Tuning a nanobody against structural protein P5

The target is structural protein P5 from Gammaproteobacteria: MLHKAKQYTNLPRGIRNNNPLNIRENAGTDYQWEGERIKDDDPEFEEFTNPVYGIRAGARVLASYRRRGVVTLGDIIATWAPPTENDTESYINGVAQATGLQPYNTVEPNHYPALIAAMIRHENGIQPYSMELIRTGVALA

The starting binder is a nanobody: QLQLVESGGGLVQAGGSMRLSCAASRNIGNIVPGWHRQAPGKQRELVAKIYEDFTIYADSVKGRFTISRDNTKNTVYLQMNSLKVEDTAVYYCAAQDLTTYETYWGQGTQVTVSS

Predicted complex (target, then binder):
């Protein structure tokens, strides 16, 4: 018990889970993400064996948004982090500042690495991954 | 502008092995190569994809199929082991250019697995 509490204070949950975009467990479907851990130590959020797979999962969610017409920076973040559960305006503004995009700009797939980096920093307070790793996860999506 | 030519298909008995090759007309270092397949009456589905040191496989082929590439030969391979009748399909080499976001397709090669 003490060991687990100390573990939480050392690393953000998303970084510990290799799920830096905090993809939630998909309890109502049979879908399984590539690279999920078999042992589930976090019933609310997905756990991955390598951060490349967690980043890929996030990129696939963004691609799904694009197929549904959720394409502006503001709409993407509001869908990702709805205002009923989040300070969505602050999130949008932080990501806009980090990426150089305006909330009304359409996000194209070539923006995904920078967008994901900004989202990781917002979700976890730190962005510890190389851009090469982030681009790799996006390329596999 | 990128041309992809598959080879290695044909007839094989269930339980057997087969290796597909895909030759690209130019360097594949900045593209995401992969294999798709389309069985009669079904939609085309992803089989495998590779980028840098990471691979993605369809659940139906994990543990049986291996994708690899040789950048010096601009060639992508699909090693298919423990073949099943349900693996019967036309197999397509595909490559997505990360600069243009265009996907290029080969003409396909038939793989037929007999019981």
């Amino acid at each position: 018990m003490l060991h687990k509490a100390k573990q939480y204070t050392n690393l953000p949950r998303g970084i510990r889970n290799n799920n830096p975009l905090n993809i939630r467990e998909n309890a109502g479907t049979d879908y399984q993400w590539e690279g999920e851990r078999i042992k589930d130590d976090d019933p609310e959020f997905e756990e991955f064996t390598n951060p490349v797979y967690g980043i890929r999962a996030g990129a696939r969610v963004l691609a799904s948004y694009r197929r549904r017409g959720v394409v502006t920076l503001g709409d993407i973040i509001a869908t990702w982090a709805p205002p009923t559960e989040n300070d969505t305006e602050s999130y949008i503004n932080g990501v806009a500042q980090a990426t150089g995009l305006q909330p009304y700009n359409t996000v194209e797939p070539n923006h995904y690495p920078a967008l994901i980096a900004a989202m990781i920093r917002h979700e976890n307070g730190i962005q510890p991954y190389s851009m090469e790793l982030i681009r790799t996860g996006v390329a596999l999506a | 502008q990128l041309q992809l030519v598959e080879s290695g298909g044909g007839l094989v008995q269930a339980g057997g092995s087969m290796r597909l090759s895909c030759a690209a007309s130019r360097n594949i270092g900045n593209i995401v190569p992969g294999w798709h397949r389309q069985a009669p009456g079904k939609q085309r589905e992803l089989v495998a994809k590779i980028y840098e040191d990471f691979t993605i496989y369809a659940d139906s082929v994990k543990g049986r199929f291996t994708i690899s590439r040789d950048n010096t030969k601009n060639t992508v391979y699909l090693q298919m082991n423990s073949l099943k009748v349900e693996d019967t399909a036309v197999y397509y080499c595909a490559a997505q250019d990360l600069t243009t976001y265009e996907t290029y397709w080969g003409q396909g090669t038939q793989v037929t697995v007999s019981s």

The site is mostly helical. One part includes the target's Val52, Tyr53 and Arg56, with Glu34 on a nearby loop, and another runs from Glu132 through Thr136, Ala139 and Leu140 to Ala141. The nanobody meets it mainly through its CDR2 loop, with help from CDR3 and the framework. Numbering is sequential along each chain, not by an antibody scheme.

All structures and effects on binding described here come from prediction, not from laboratory measurement. Each mutant is built on and compared with the template, the best design so far.

1. What does L98I do in CDR3? The calculation is about indifferent, so the template stays. The binder's Leu98 rests against the target's Ala139, while isoleucine only grazes it, suggesting that this contact contributes little.

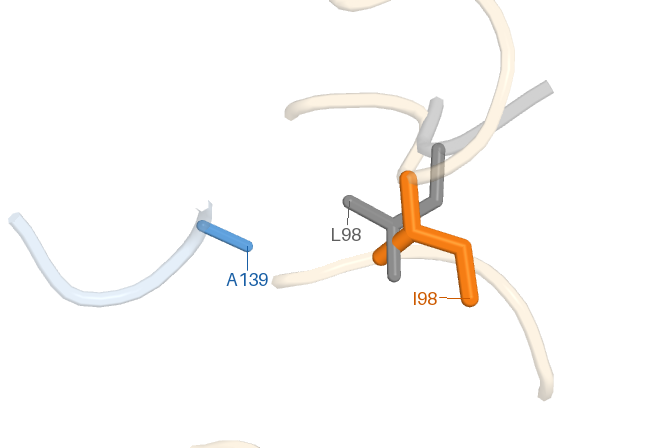
L98I beside target Ala139, with the old binder laid onto the new pose, the old side chain gray, the new one orange and the target's residues blue. Throughout, dashed lines are the polar contacts of just the one model drawn; the discussion ignores those that don't recur across predictions.

2. How does I50W fare in CDR2? It is strongly disfavored by the calculation. The binder's Ile50 just brushes the target's Leu140, and with tryptophan the nanobody can no longer be placed reliably. The bulky ring may disturb the surrounding loop.

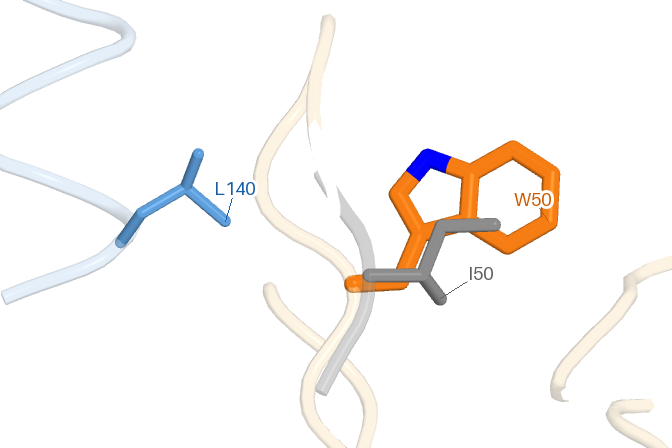
I50W laid onto the earlier pose, near target Leu140.

3. What about a smaller ring, with I50F? This swap is also heavily disfavored. Again the faint touch on the target's Leu140 gives way to an uncertain pose, hinting that the position has little room for an aromatic side chain.

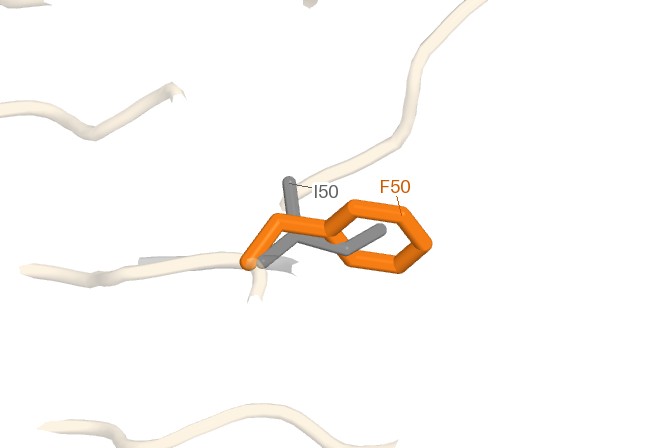
I50F laid onto the earlier pose, with no target residue close enough to draw.

4. Does I56Q suit CDR2? The calculation disfavors it by a wide margin. The binder's Ile56 lies against the target's Glu34, Tyr53, Arg56 and Leu140, whereas the glutamine mutant finds no convincing placement. A polar amide is plausibly costly to bury here.

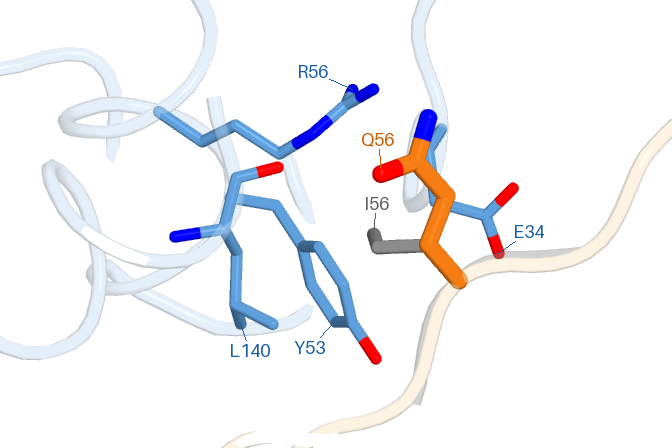
I56Q laid onto the earlier pose, among target Glu34, Tyr53, Arg56 and Leu140.

5. And I56V at the same position? This mutant is favored and becomes the template. Valine gives up packing against the target's Tyr53 but keeps Glu34, Arg56 and Leu140. The binder's Thr55 and Tyr57 gain backbone hydrogen bonds to the target's Tyr53 and Glu34, respectively, and its Glu52 settles against target Thr136. A smaller, still nonpolar side chain may let the loop sit closer.

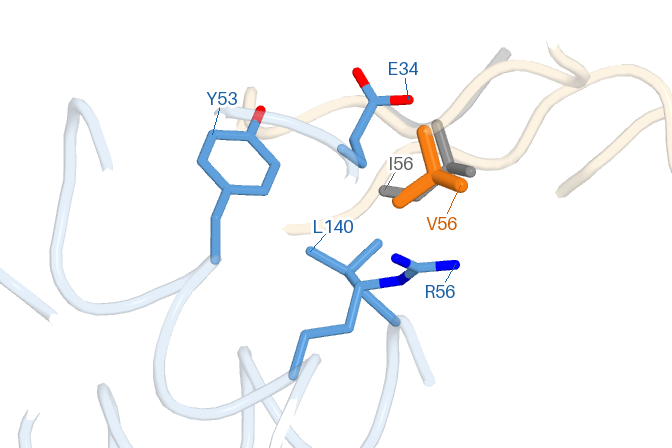
I56V among target Glu34, Tyr53, Arg56 and Leu140.

6. What comes of adding a charge to CDR3 with T99E? The calculation has no real preference, and the swap is left out. Neither threonine nor glutamate makes a lasting contact with the target in this setting.

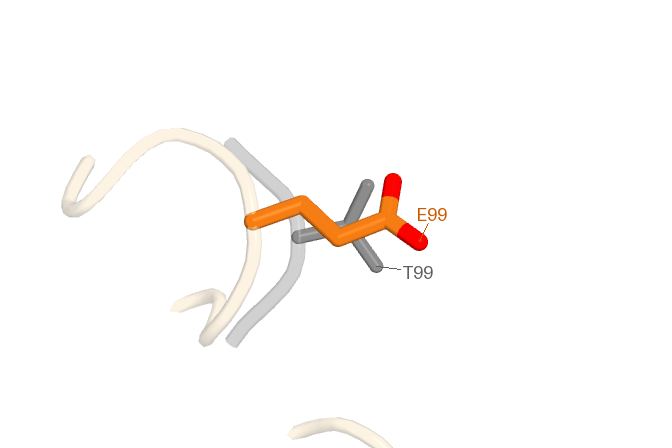
T99E, with the old binder laid onto the new pose and no target residue close enough to draw.

7. What if L98I and T99E come together? The pair is favored by the calculation, and both are carried forward. The binder's Ile98 touches target Ala139 more lightly than leucine does, and its Glu99 has no steady partner, but its Lys49 gains a hydrogen bond to the backbone of target Leu140. Each swap is neutral in its earlier test, so a joint shift in seating may be responsible.

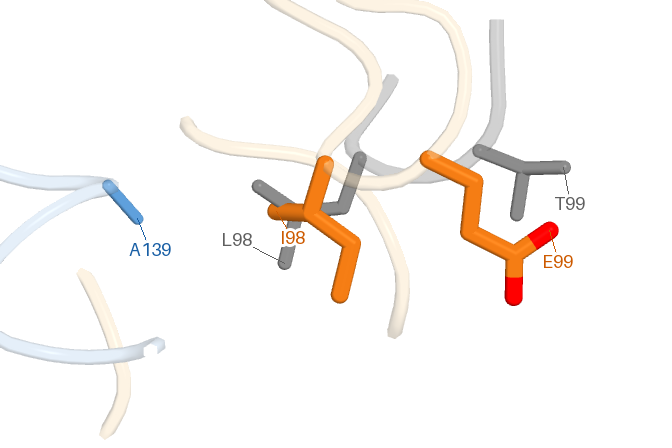
L98I and T99E, with target Ala139.

8. How does CDR2 take T55I? The swap is disfavored. The binder's Thr55 makes a backbone hydrogen bond to target Tyr53, while isoleucine merely skims that residue and Glu34. Elsewhere, the binder's Tyr101 gains target Pro113, but its Tyr51 and Glu52 lose their packing on target Ala139 and Thr136. A side chain can apparently matter even where the backbone makes the bond.

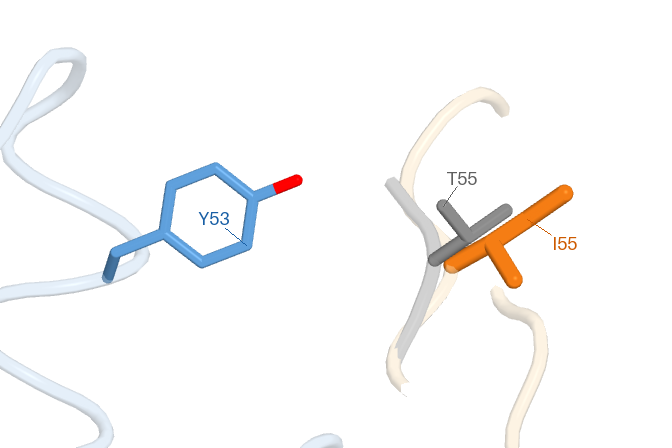
T55I beside target Tyr53.

9. What happens when E52Y removes a charge from CDR2? The calculation disfavors the change. The binder's Glu52 sits near the like-charged target Glu132, and tyrosine replaces that pairing with a hydrogen bond while still leaning on target Thr136. This looks like better chemistry, so the contacts do not explain the result.

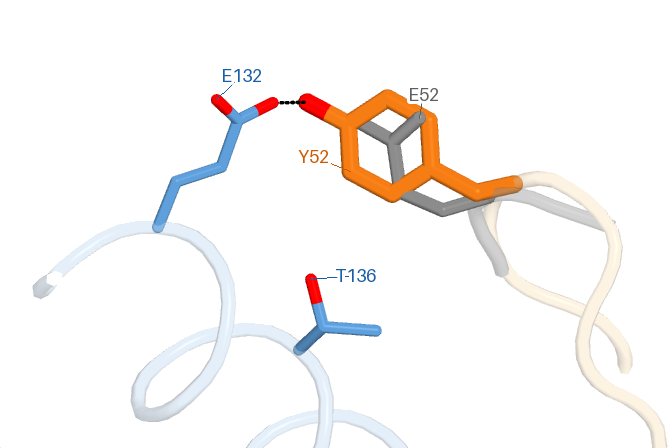
E52Y with target Glu132 and Thr136.

10. Does G29I in CDR1 make a difference? It is neither favored nor disfavored, and glycine stays. Neither residue holds a contact with the target, so the added side chain seems to have nothing to grip.

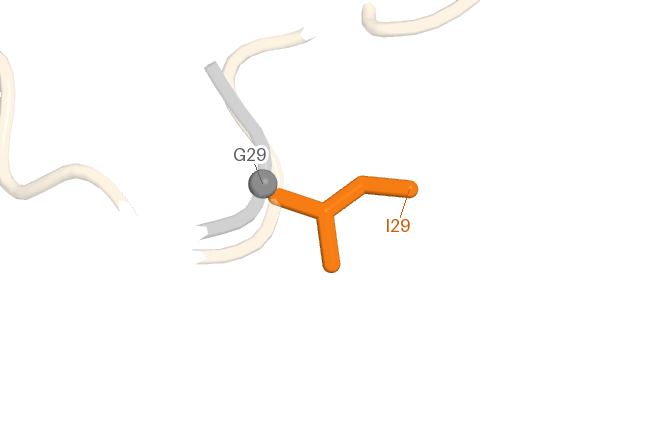
G29I, with no target residue close enough to draw.

11. How do V32A in CDR1 and F54K in CDR2 fare together? They are strongly disfavored. In the template, Val32 meets the target's Ala139, and Phe54 spreads across the target's Asn50, Val52, Tyr53, Thr136 and Leu140. The mutant has no dependable pose. A charge on that largely nonpolar patch is a plausible cause, but the two swaps cannot be separated.

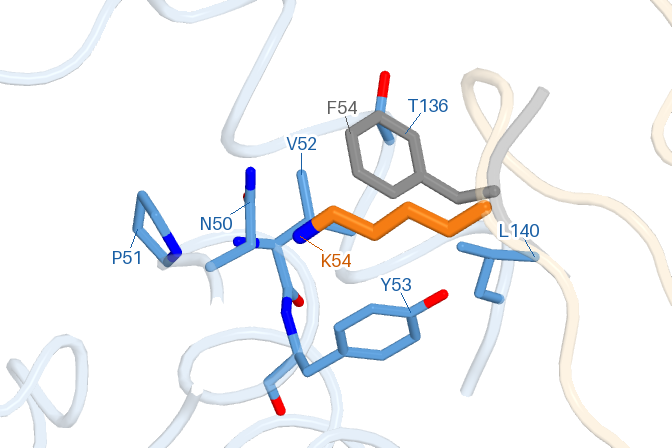
F54K laid onto the earlier pose, among target Asn50, Pro51, Val52, Tyr53, Thr136 and Leu140.

12. What does dropping a hydroxyl from CDR3 with Y101F do? The result is disfavored by the calculation. The ring moves from the target's Pro109 and Asn110 to Pro113, Val138 and Ala139. Meanwhile the binder's Tyr51 and Glu52 lose their packing on target Ala139 and Thr136, which may outweigh the new nonpolar contacts.

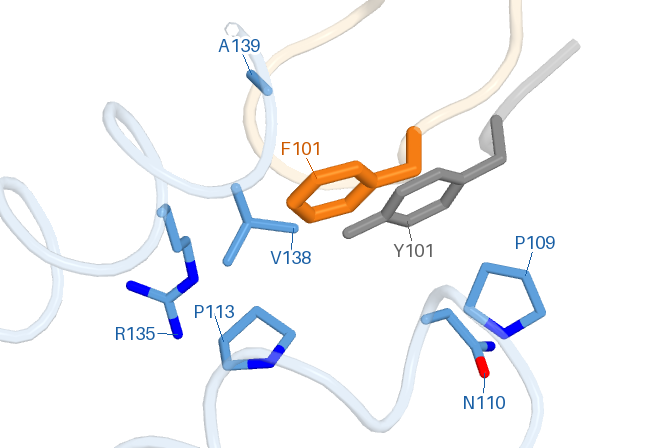
Y101F with target Pro109, Asn110, Pro113, Arg135, Val138 and Ala139.

13. And a flexible chain there, with Y101M? The calculation favors this mutant, making it the template. Methionine leaves the target's Pro109, keeps Asn110, and reaches Pro113, Arg135 and Val138. The binder's Val32 and Gln96 gain packing on target Leu140 and Ala139, respectively, as its Tyr51 loses both, and its Lys49 shifts a hydrogen bond from the backbone of Leu140 to that of Ala139. Methionine may follow this surface better than either rigid ring.

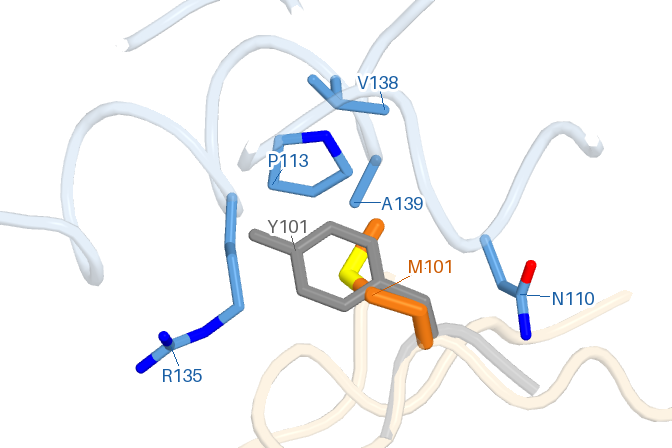
Y101M with target Asn110, Pro113, Arg135, Val138 and Ala139, the old binder laid onto the new pose.

14. Where does Y51H in CDR2 lead? To a mutant the calculation disfavors. Tyrosine and histidine both rest on the target's Thr136, so the contacts offer no clear reason, though the smaller, more polar ring may cover it less well.

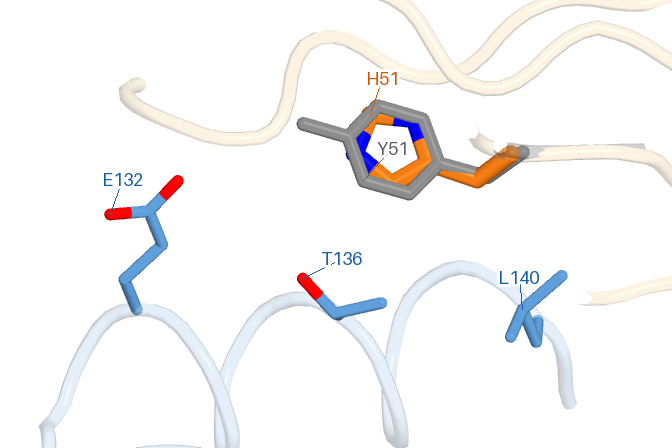
Y51H with target Glu132, Thr136 and Leu140.

15. What about pairing I50Y with V56M in CDR2? The combination is sharply disfavored. The binder's Tyr50 lacks isoleucine's light touch on target Leu140, while its Met56 keeps target Arg56 and trades Glu34 for Tyr53 and Leu140. The binder's Val32 comes off Leu140 too, and hydrogen bonds from its Lys49 to target Ala141 and its Ile98 to target Arg135 disappear. Excess bulk would fit the earlier results at both positions, but neither swap can be blamed alone.

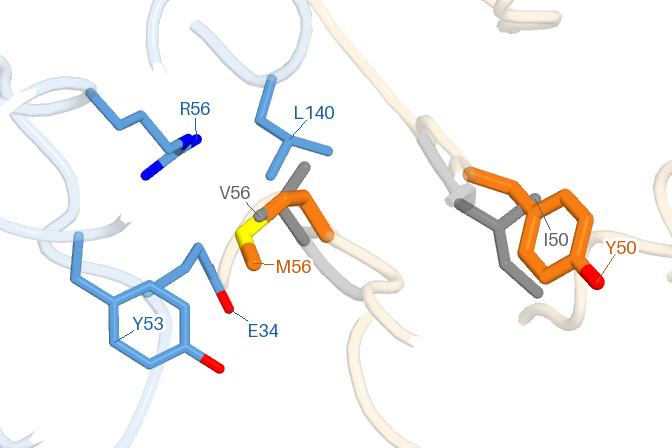
I50Y and V56M with target Glu34, Tyr53, Arg56 and Leu140.

16. How does CDR1 respond to P33M? This swap is favored by the calculation and joins the template. Neither proline nor methionine steadily touches the target, so direct contacts do not account for it. A change in loop shape or internal packing is one possibility.

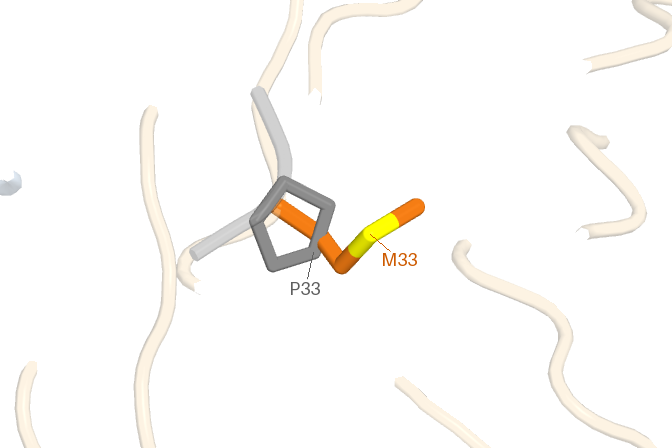
P33M, with no target residue close enough to draw.

17. What does E99Y do in CDR3? The calculation rates it about even, so glutamate remains. In this template Glu99 forms a salt bridge with the target's Arg135, whereas tyrosine lies against the target's Glu132. One interaction may roughly make up for the other.

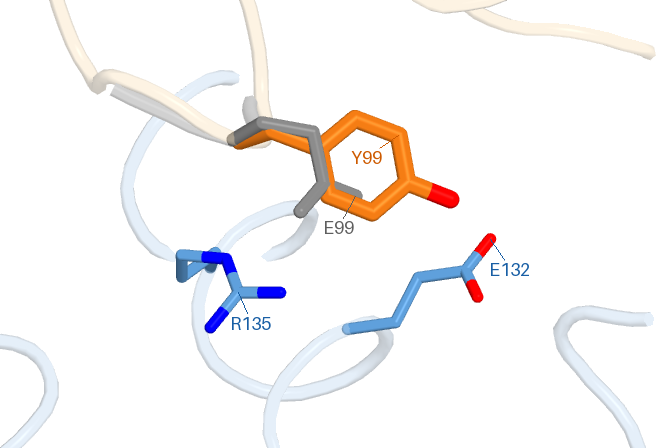
E99Y with target Glu132 and Arg135.

The best design carries P33M, I56V, L98I, T99E and Y101M. It is strongly favored over the start, and its interface is predicted with confidence.

Its sequence is: QLQLVESGGGLVQAGGSMRLSCAASRNIGNIVMGWHRQAPGKQRELVAKIYEDFTVYADSVKGRFTISRDNTKNTVYLQMNSLKVEDTAVYYCAAQDIETMETYWGQGTQVTVSS

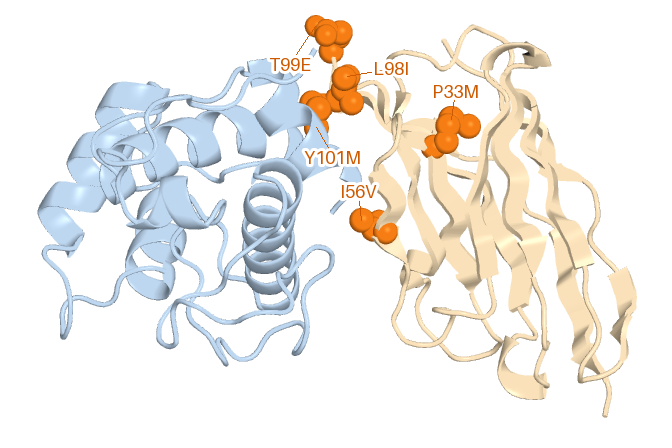
The final complex, with the target pale blue, the binder pale orange and the side chains that differ from the start as orange spheres.

For this target, the predictions favor a nonpolar center with polar contacts around it. In CDR2, aromatic Phe54 covers the target's Asn50, Val52, Tyr53 and Leu140, compact Val56 fits against target Glu34 and Arg56, and Tyr51 rests on target Thr136. The binder's Val32 and Gln96 flank target Ala139, while its flexible Met101 lies along target Pro113, Arg135, Val138 and Ala139.

Among the modelled polar contacts, the binder's Lys49 bonds to the target backbone at Ala139 and Ala141. Target Glu34 takes a salt bridge from the binder's Lys62 and a backbone hydrogen bond from its Tyr57. Target Arg135 pairs similarly with the binder's Glu99 and Ile98, although tyrosine serves about as well at 99. Outside the direct contacts, methionine is preferred to proline at binder position 33.

The predictions argue against aromatic rings at binder position 50, glutamine at 56, isoleucine at 55, histidine at 51, tyrosine at 52 and phenylalanine at 101, and against shrinking Val32 while replacing Phe54 with lysine.